Side-chain swaps in a minibinder against ferredoxin

The target was ferredoxin: MSVKLQPNMMQNAYDIKICEDYWAYDNESYYIAHVETVCEKYKISPQLLFETIGECFAYLDDVRCEYCGYVCPLQIPADIPYMRSKDSWCCEVCEHAVWREHNHR

The starting design was a 71-residue minibinder: NGDEGLSPEEQHRAELRWARASLSRMLSQATSLRELRSARLFASSAEAAGLDLRPFERQIRRLRRKLLRQQ

Predicted complex (target, then binder):
């Protein structure tokens, strides 16, 4: 049920902690307040925060593409409840391939 | 006994003001495509929370073109 993180090889333990705290957001309310809280905790600007989390690949490994089994990548915390509400999910690569097969018969 | 706290609506408006100011600052200070990418990720996240991005669209386009030329 938790978000999995794959940090960039250049990220240290401090960067990983920032990413962990960012992604620990519960999606209940006040996303911007969450961002402010993380920035204040680590004494960093929003620019540095988003540089840090942007280098870290975040995904769900319990939501898989129905065709190829690839893990579900996340861009923002709101993606978590959105993707988990779906009965199934098709990744961009497989979606394109299915579209081509359907339209080219 | 002063301000006991903001109503949910007042708190949300304050958060959007902070997000708008933060995005404006990030864009004005960005000196690389990496920094622009970070600002755009924040902007996308804040838009999901209600921030209107229309005022920033032209600035983002111009900044991207400028930074591409400097790369």
């Amino acid at each position: 049920m938790s978000v999995k993180l794959q940090p960039n090889m250049m990220q240290n333990a401090y960067d990983i902690k920032i990413c962990e705290d960012y992604w620990a957001y519960d999606n209940e309310s006040y996303y911007i307040a969450h961002v402010e809280t993380v920035c204040e905790k680590y004494k960093i600007s929003p620019q540095l925060l988003f540089e840090t989390i942007g280098e870290c690949f975040a995904y769900l490994d319990d939501v898989r593409c129905e065709y190829c089994g690839y893990v579900c990548p996340l861009q923002i915390p709101a993606d978590i409840p959105y993707m988990r509400s779906k009965d199934s999910w098709c990744c961009e690569v497989c979606e394109h391939a299915v579209w081509r097969e359907h339209n080219h018969r | 006994n002063g301000d006991e706290g903001l109503s949910p609506e007042e708190q949300h408006r304050a958060e959007l003001r902070w997000a708008r100011a933060s995005l404006s600052r990030m864009l004005s200070q960005a000196t690389s495509l990496r920094e622009l990418r970070s600002a755009r990720l924040f902007a996308s996240s804040a838009e999901a929370a209600g921030l209107d991005l229309r005022p920033f669209e032209r600035q983002i386009r111009r900044l991207r073109r400028k930074l591409l030329r400097q790369q």

The site on ferredoxin combined a largely hydrophobic surface, including Y30, Y31, I32, P46, F50, I53 and I76, with the acidic residues E36, E51, E55 and D79. The binder faced it with its first and second helices. Each variant was compared with the parent sequence, meaning the best design up to that point. All structures and outcomes described here were predicted computationally, and none was verified by experiment.

The swap W18R, in the first helix, was predicted to strengthen binding greatly. The tryptophan had rested against target I32, V35, E36 and P46, whereas the arginine formed a salt bridge with E36. Pairing with that acid was apparently worth more than the broad contact of the ring, and the variant became the parent sequence.

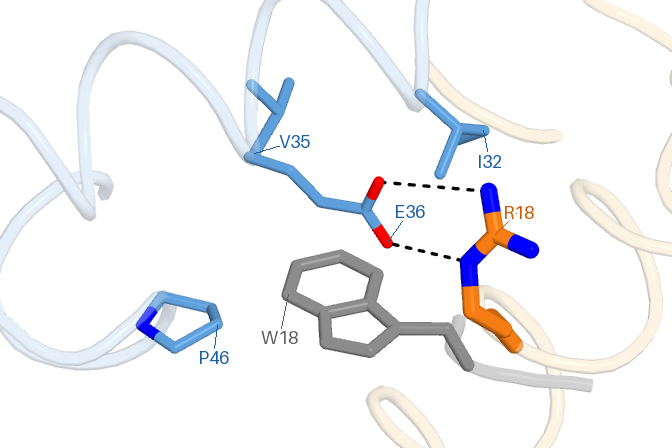
W18R beside target I32, V35, E36 and P46, with the old side chain in gray, the new one in orange and target residues in blue. In every panel, a dashed line is a polar contact in that particular model; only those that persist from model to model count as bonds in the text.

P8F/A48L underperformed badly in silico and was dropped. Binder P8, in the first helix, had made a backbone hydrogen bond to target Y30, and A48, in the second, had grazed target I76 and A78. The variant could not be placed reliably on ferredoxin, so the contacts offered no explanation.

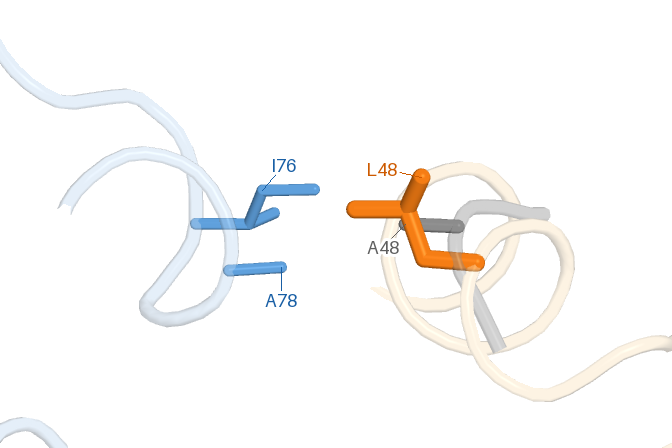
A48L with target I76 and A78.

S38A/S44R, both in the second helix, was predicted to boost binding substantially. A38 lay against target F50 and E51, as the serine had. S44 had only brushed target I76, but the longer arginine packed against Q75 and I76 and hydrogen-bonded to Q75. Binder Q11 also gained contact with target Y30. Either the reach of arginine or the nonpolar, helix-favoring character of alanine could have helped, and both swaps were kept.

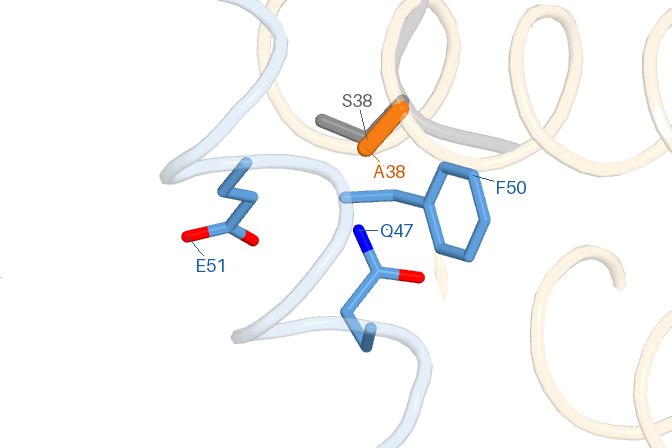
S38A with target Q47, F50 and E51.

For R18V/M26Q/F42H, the predicted effect was strongly negative, and the parent sequence stood. Valine could not replace the salt bridge from R18 to target E36. Binder M26 had met target P46 and Q47, and binder F42 had covered target I32 and F50. With no dependable model of the complex, the loss could not be assigned to one swap.

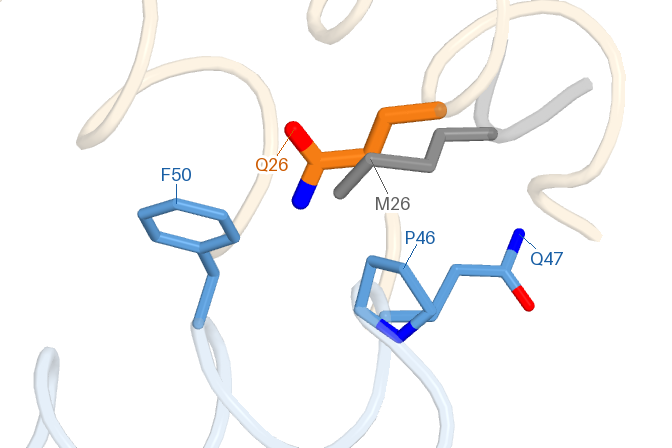
M26Q with target P46, Q47 and F50.

E35A/S45A, in the second helix, outperformed the parent sequence in silico and replaced it. A35 retained the backbone hydrogen bond to target Q47 while removing a negative charge near target E51. A45 gave up a hydrogen bond to target Y31 but still sat against Y31 and I76. Relief of charge repulsion was a plausible cause, although neither swap was tested alone.

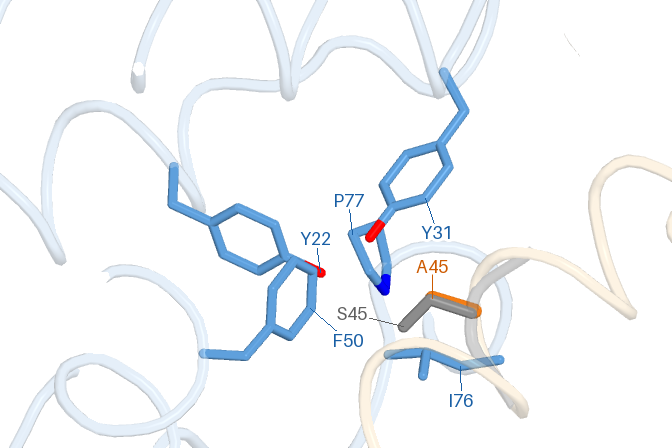
S45A with target Y31, F50 and I76.

M26L/A38Y was predicted to be very harmful and was set aside. L26 preserved the contacts with target P46 and Q47. Y38 extended beyond target F50 and E51 to G54 and E55, hydrogen-bonding to E55. However, binder R34 lost its salt bridge to target E51, binder A35 its hydrogen bond to Q47, and binder R44 its contact with I76. The large ring may have displaced the second helix.

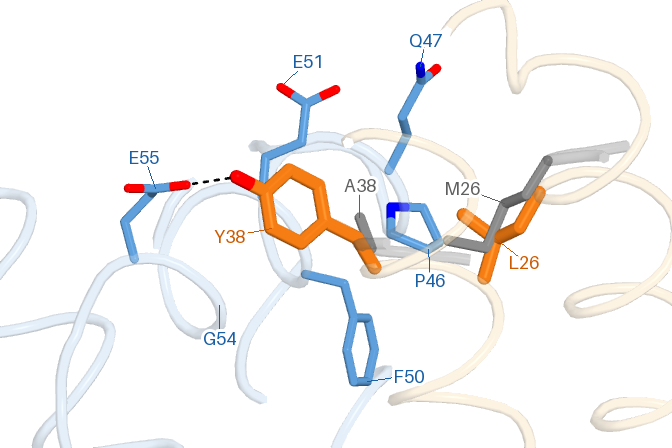
A38Y and M26L with target P46, Q47, F50, E51, G54 and E55.

Q11H/M26Q/A45G was predicted to be helpful, and all three swaps were carried forward. In the first helix, H11 settled against target Y30, which the glutamine had only skimmed, while Q26 held target P46 but not Q47. G45 made only slight contact with target Y31 and I76, and binder A35 lost its hydrogen bond to target Q47. Better packing on Y30 might have contributed, but the contacts, mostly losses, did not readily explain the gain.

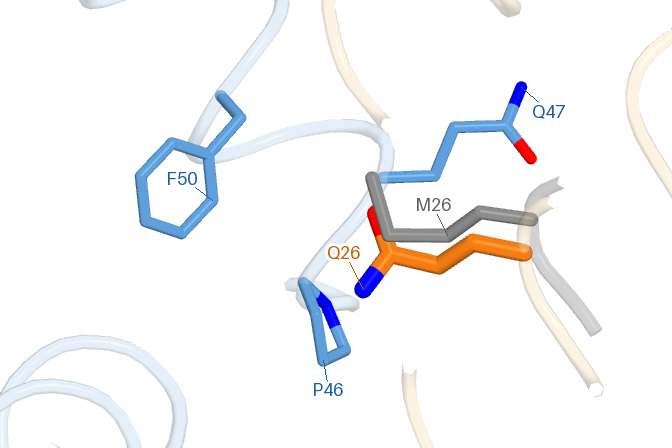
M26Q beside target P46, Q47 and F50.

A35V was predicted to be harmless, with no clear benefit, and was not adopted. Valine made firmer contact with target Q47 than alanine had, while binder R34 stopped packing against target E51. The two changes may have offset each other.

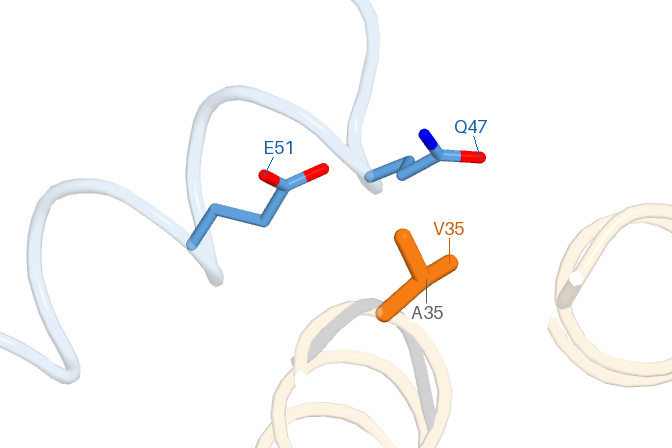
A35V with target Q47 and E51.

E15K/A19E, in the first helix, was predicted to weaken binding and was discarded. K15 still touched target Y30 and I32 but lacked the glutamate's hydrogen bonds to the backbone of I32 and A33, a possible source of the decline. E19 stayed on target I32, as alanine had. Among other shifts, binder F42 and A46 gained contact with target Y31 as binder A49 lost it.

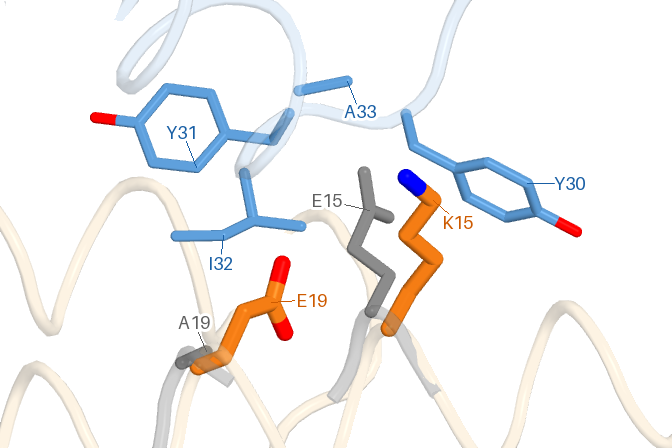
E15K and A19E with target Y30, Y31, I32 and A33.

A38L was predicted to diminish binding sharply, so alanine stayed. Leucine met the same target residues, F50 and E51, but binder Q26 came away from target P46 and binder L41 from target I53. Since both side chains were nonpolar, size was the likely problem, with the leucine propping the surfaces apart.

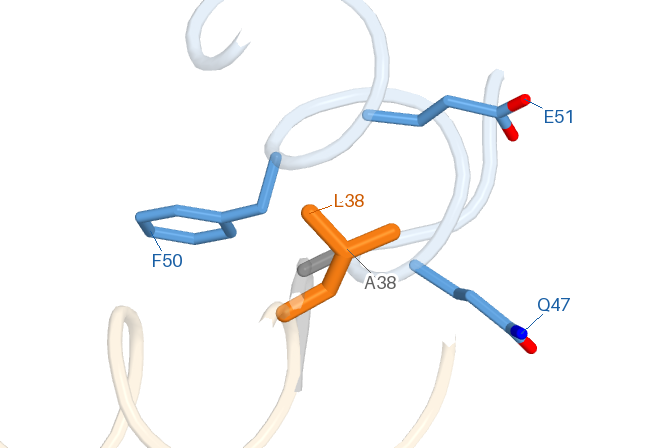
A38L with target Q47, F50 and E51.

A46L, in the second helix, underperformed in silico and was not kept. Alanine had lain just within reach of target Y31 and I32, and leucine pressed against I32. Binder E15 lost its hydrogen bonds to the target backbone, and binder H12 replaced H11 on target Y30. The added bulk seemed to have shifted the first helix.

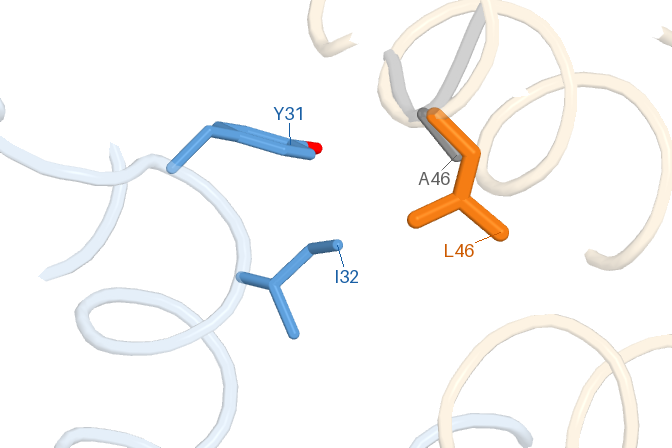
A46L with target Y31 and I32.

The predicted effect of R44H was roughly neutral, and the parent sequence kept its arginine. Histidine preserved the hydrogen bond to target Q75 and the packing against Q75 and I76. The salt bridge to target D79 disappeared, as did the contact of binder L41 with Q75, which suggested that neither was essential.

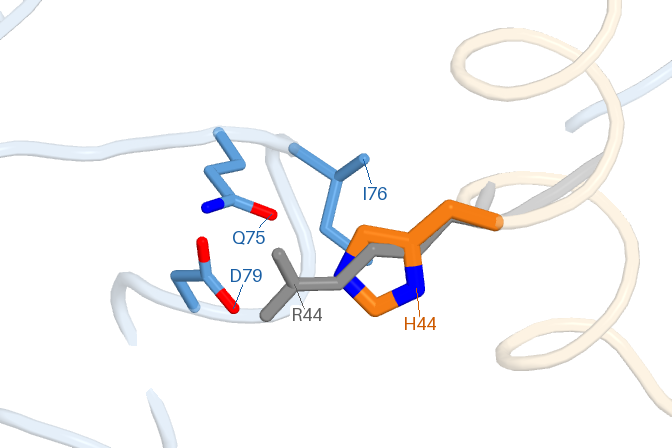
R44H with target Q75, I76 and D79.

A19W/R34N/R44S was predicted to weaken binding severely and was rejected. Binder R34 had formed salt bridges with target E51 and E55, and binder R44 had engaged target Q75, I76 and D79. Both became short and neutral, while a large ring replaced the alanine facing target I32. Lost charge pairing or crowding could have been responsible, but no trustworthy bound arrangement emerged.

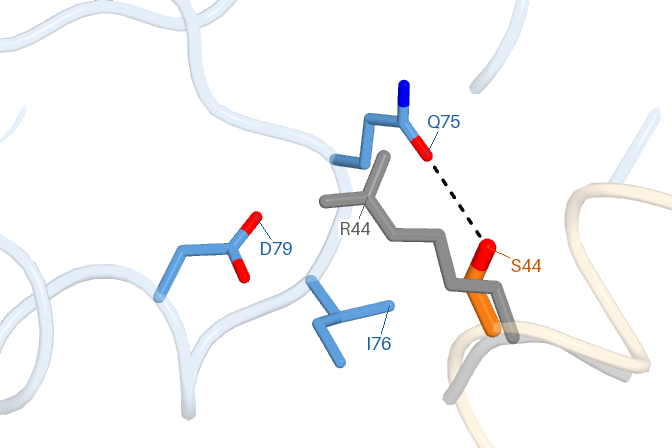
R44S with target Q75, I76 and D79.

A19L/A38E underperformed by a wide margin in silico and was also dropped. L19 remained on target I32 and E38 on target F50 and E51, but the new carboxylate lay close to that of E51. Binder E15 lost its hydrogen bond to target A33, and binder R18 and Q26 no longer packed against target E36 and P46, respectively. Both repulsion and bulk may have contributed.

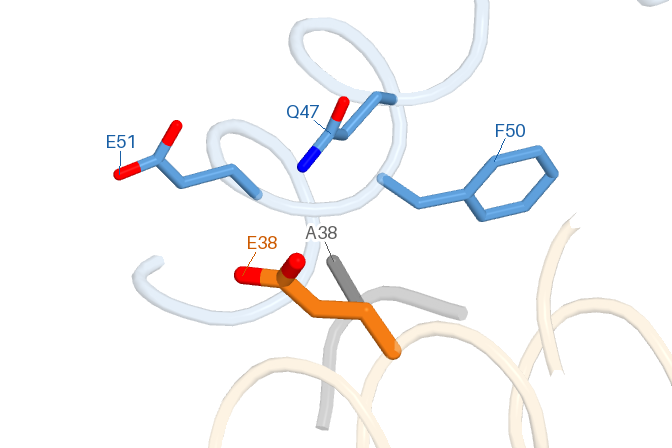
A38E with target Q47, F50 and E51.

For A38H/A46K/A48L, the predicted effect was heavily negative, leaving the parent sequence unchanged. These second-helix alanines had faced target F50 and E51, Y31 and I32, and I76 and A78, respectively. No reliable complex was obtained, although crowding would fit the earlier single swaps at positions 38 and 46.

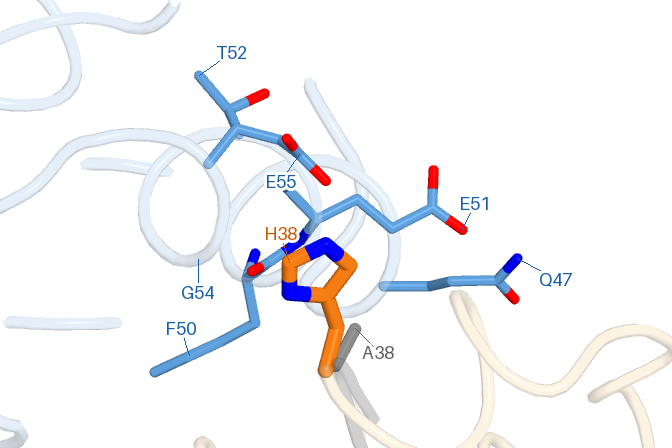
A38H, laid onto the pose of the parent sequence, with target Q47, F50, E51, G54 and E55.

E15K alone was predicted to be highly harmful, and glutamate was retained. Lysine touched only target Y30, losing the packing on I32 and the hydrogen bonds to the I32 and A33 backbone. Binder H11 also left Y30. A carboxylate can accept hydrogen bonds from backbone amides and lysine cannot, which probably accounted for the loss. Why the same swap had cost less alongside A19E was unclear.

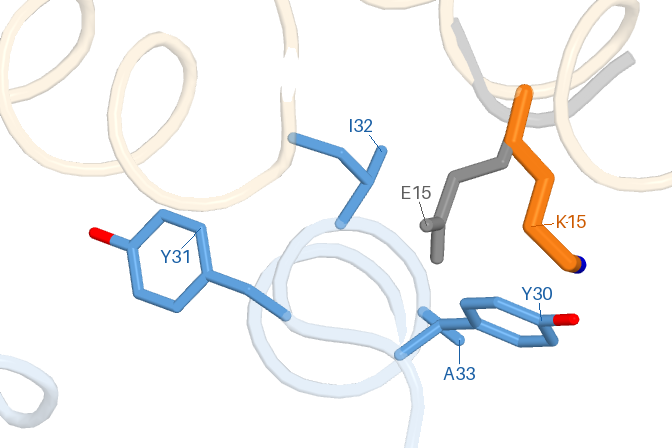
E15K with target Y30, Y31, I32 and A33.

A19F/A38I was predicted to diminish binding greatly and was not carried forward. Bulky side chains replaced the alanines that had rested on target I32 and on target F50 and E51. The binder's placement was too uncertain for contacts to be read, so steric interference remained an inference.

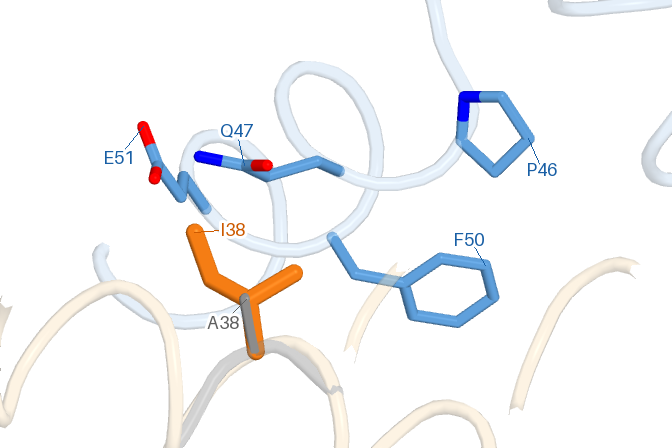
A38I, laid onto the pose of the parent sequence, with target P46, Q47, F50 and E51.

The best design overall carried Q11H/W18R/M26Q/E35A/S38A/S44R/S45G. It far outperformed the starting design in silico, and its interface was predicted with confidence.

Its sequence was: NGDEGLSPEEHHRAELRRARASLSRQLSQATSLRALRAARLFARGAEAAGLDLRPFERQIRRLRRKLLRQQ

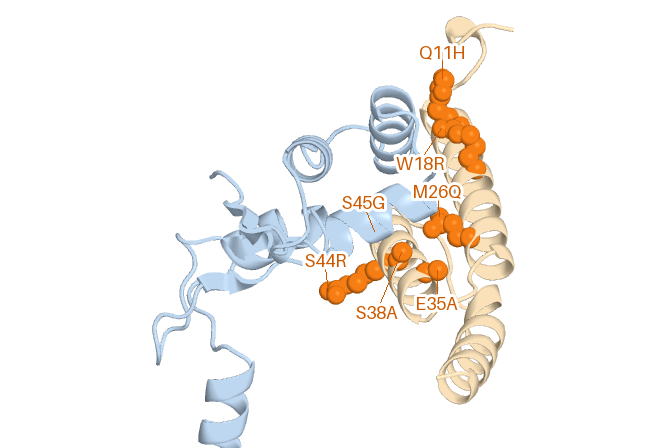
The final complex, with ferredoxin in pale blue, the binder in pale orange and the side chains that differ from the start as orange spheres.

Taken together, the predictions favored a close-fitting binder with polar anchors around a hydrophobic center. On the first helix, the best-supported preferences were glutamate at 15, bonding to the target backbone at I32 and A33, and arginine at 18, pairing with target E36. On the second, they were alanine at 38 against target F50 and E51, a small residue at 46, and either arginine or histidine at 44 to reach target Q75 and I76. Binder L41 and F42 covered target F50, and binder R34 paired with target E51 and E55, although none of these was varied alone. Alanine and valine served about equally at 35, near target E51. The predictions disfavored lysine at 15 and added bulk at 38 or 46, while evidence against large residues at 19 or 48, or acids close to target E51, came only from combined swaps.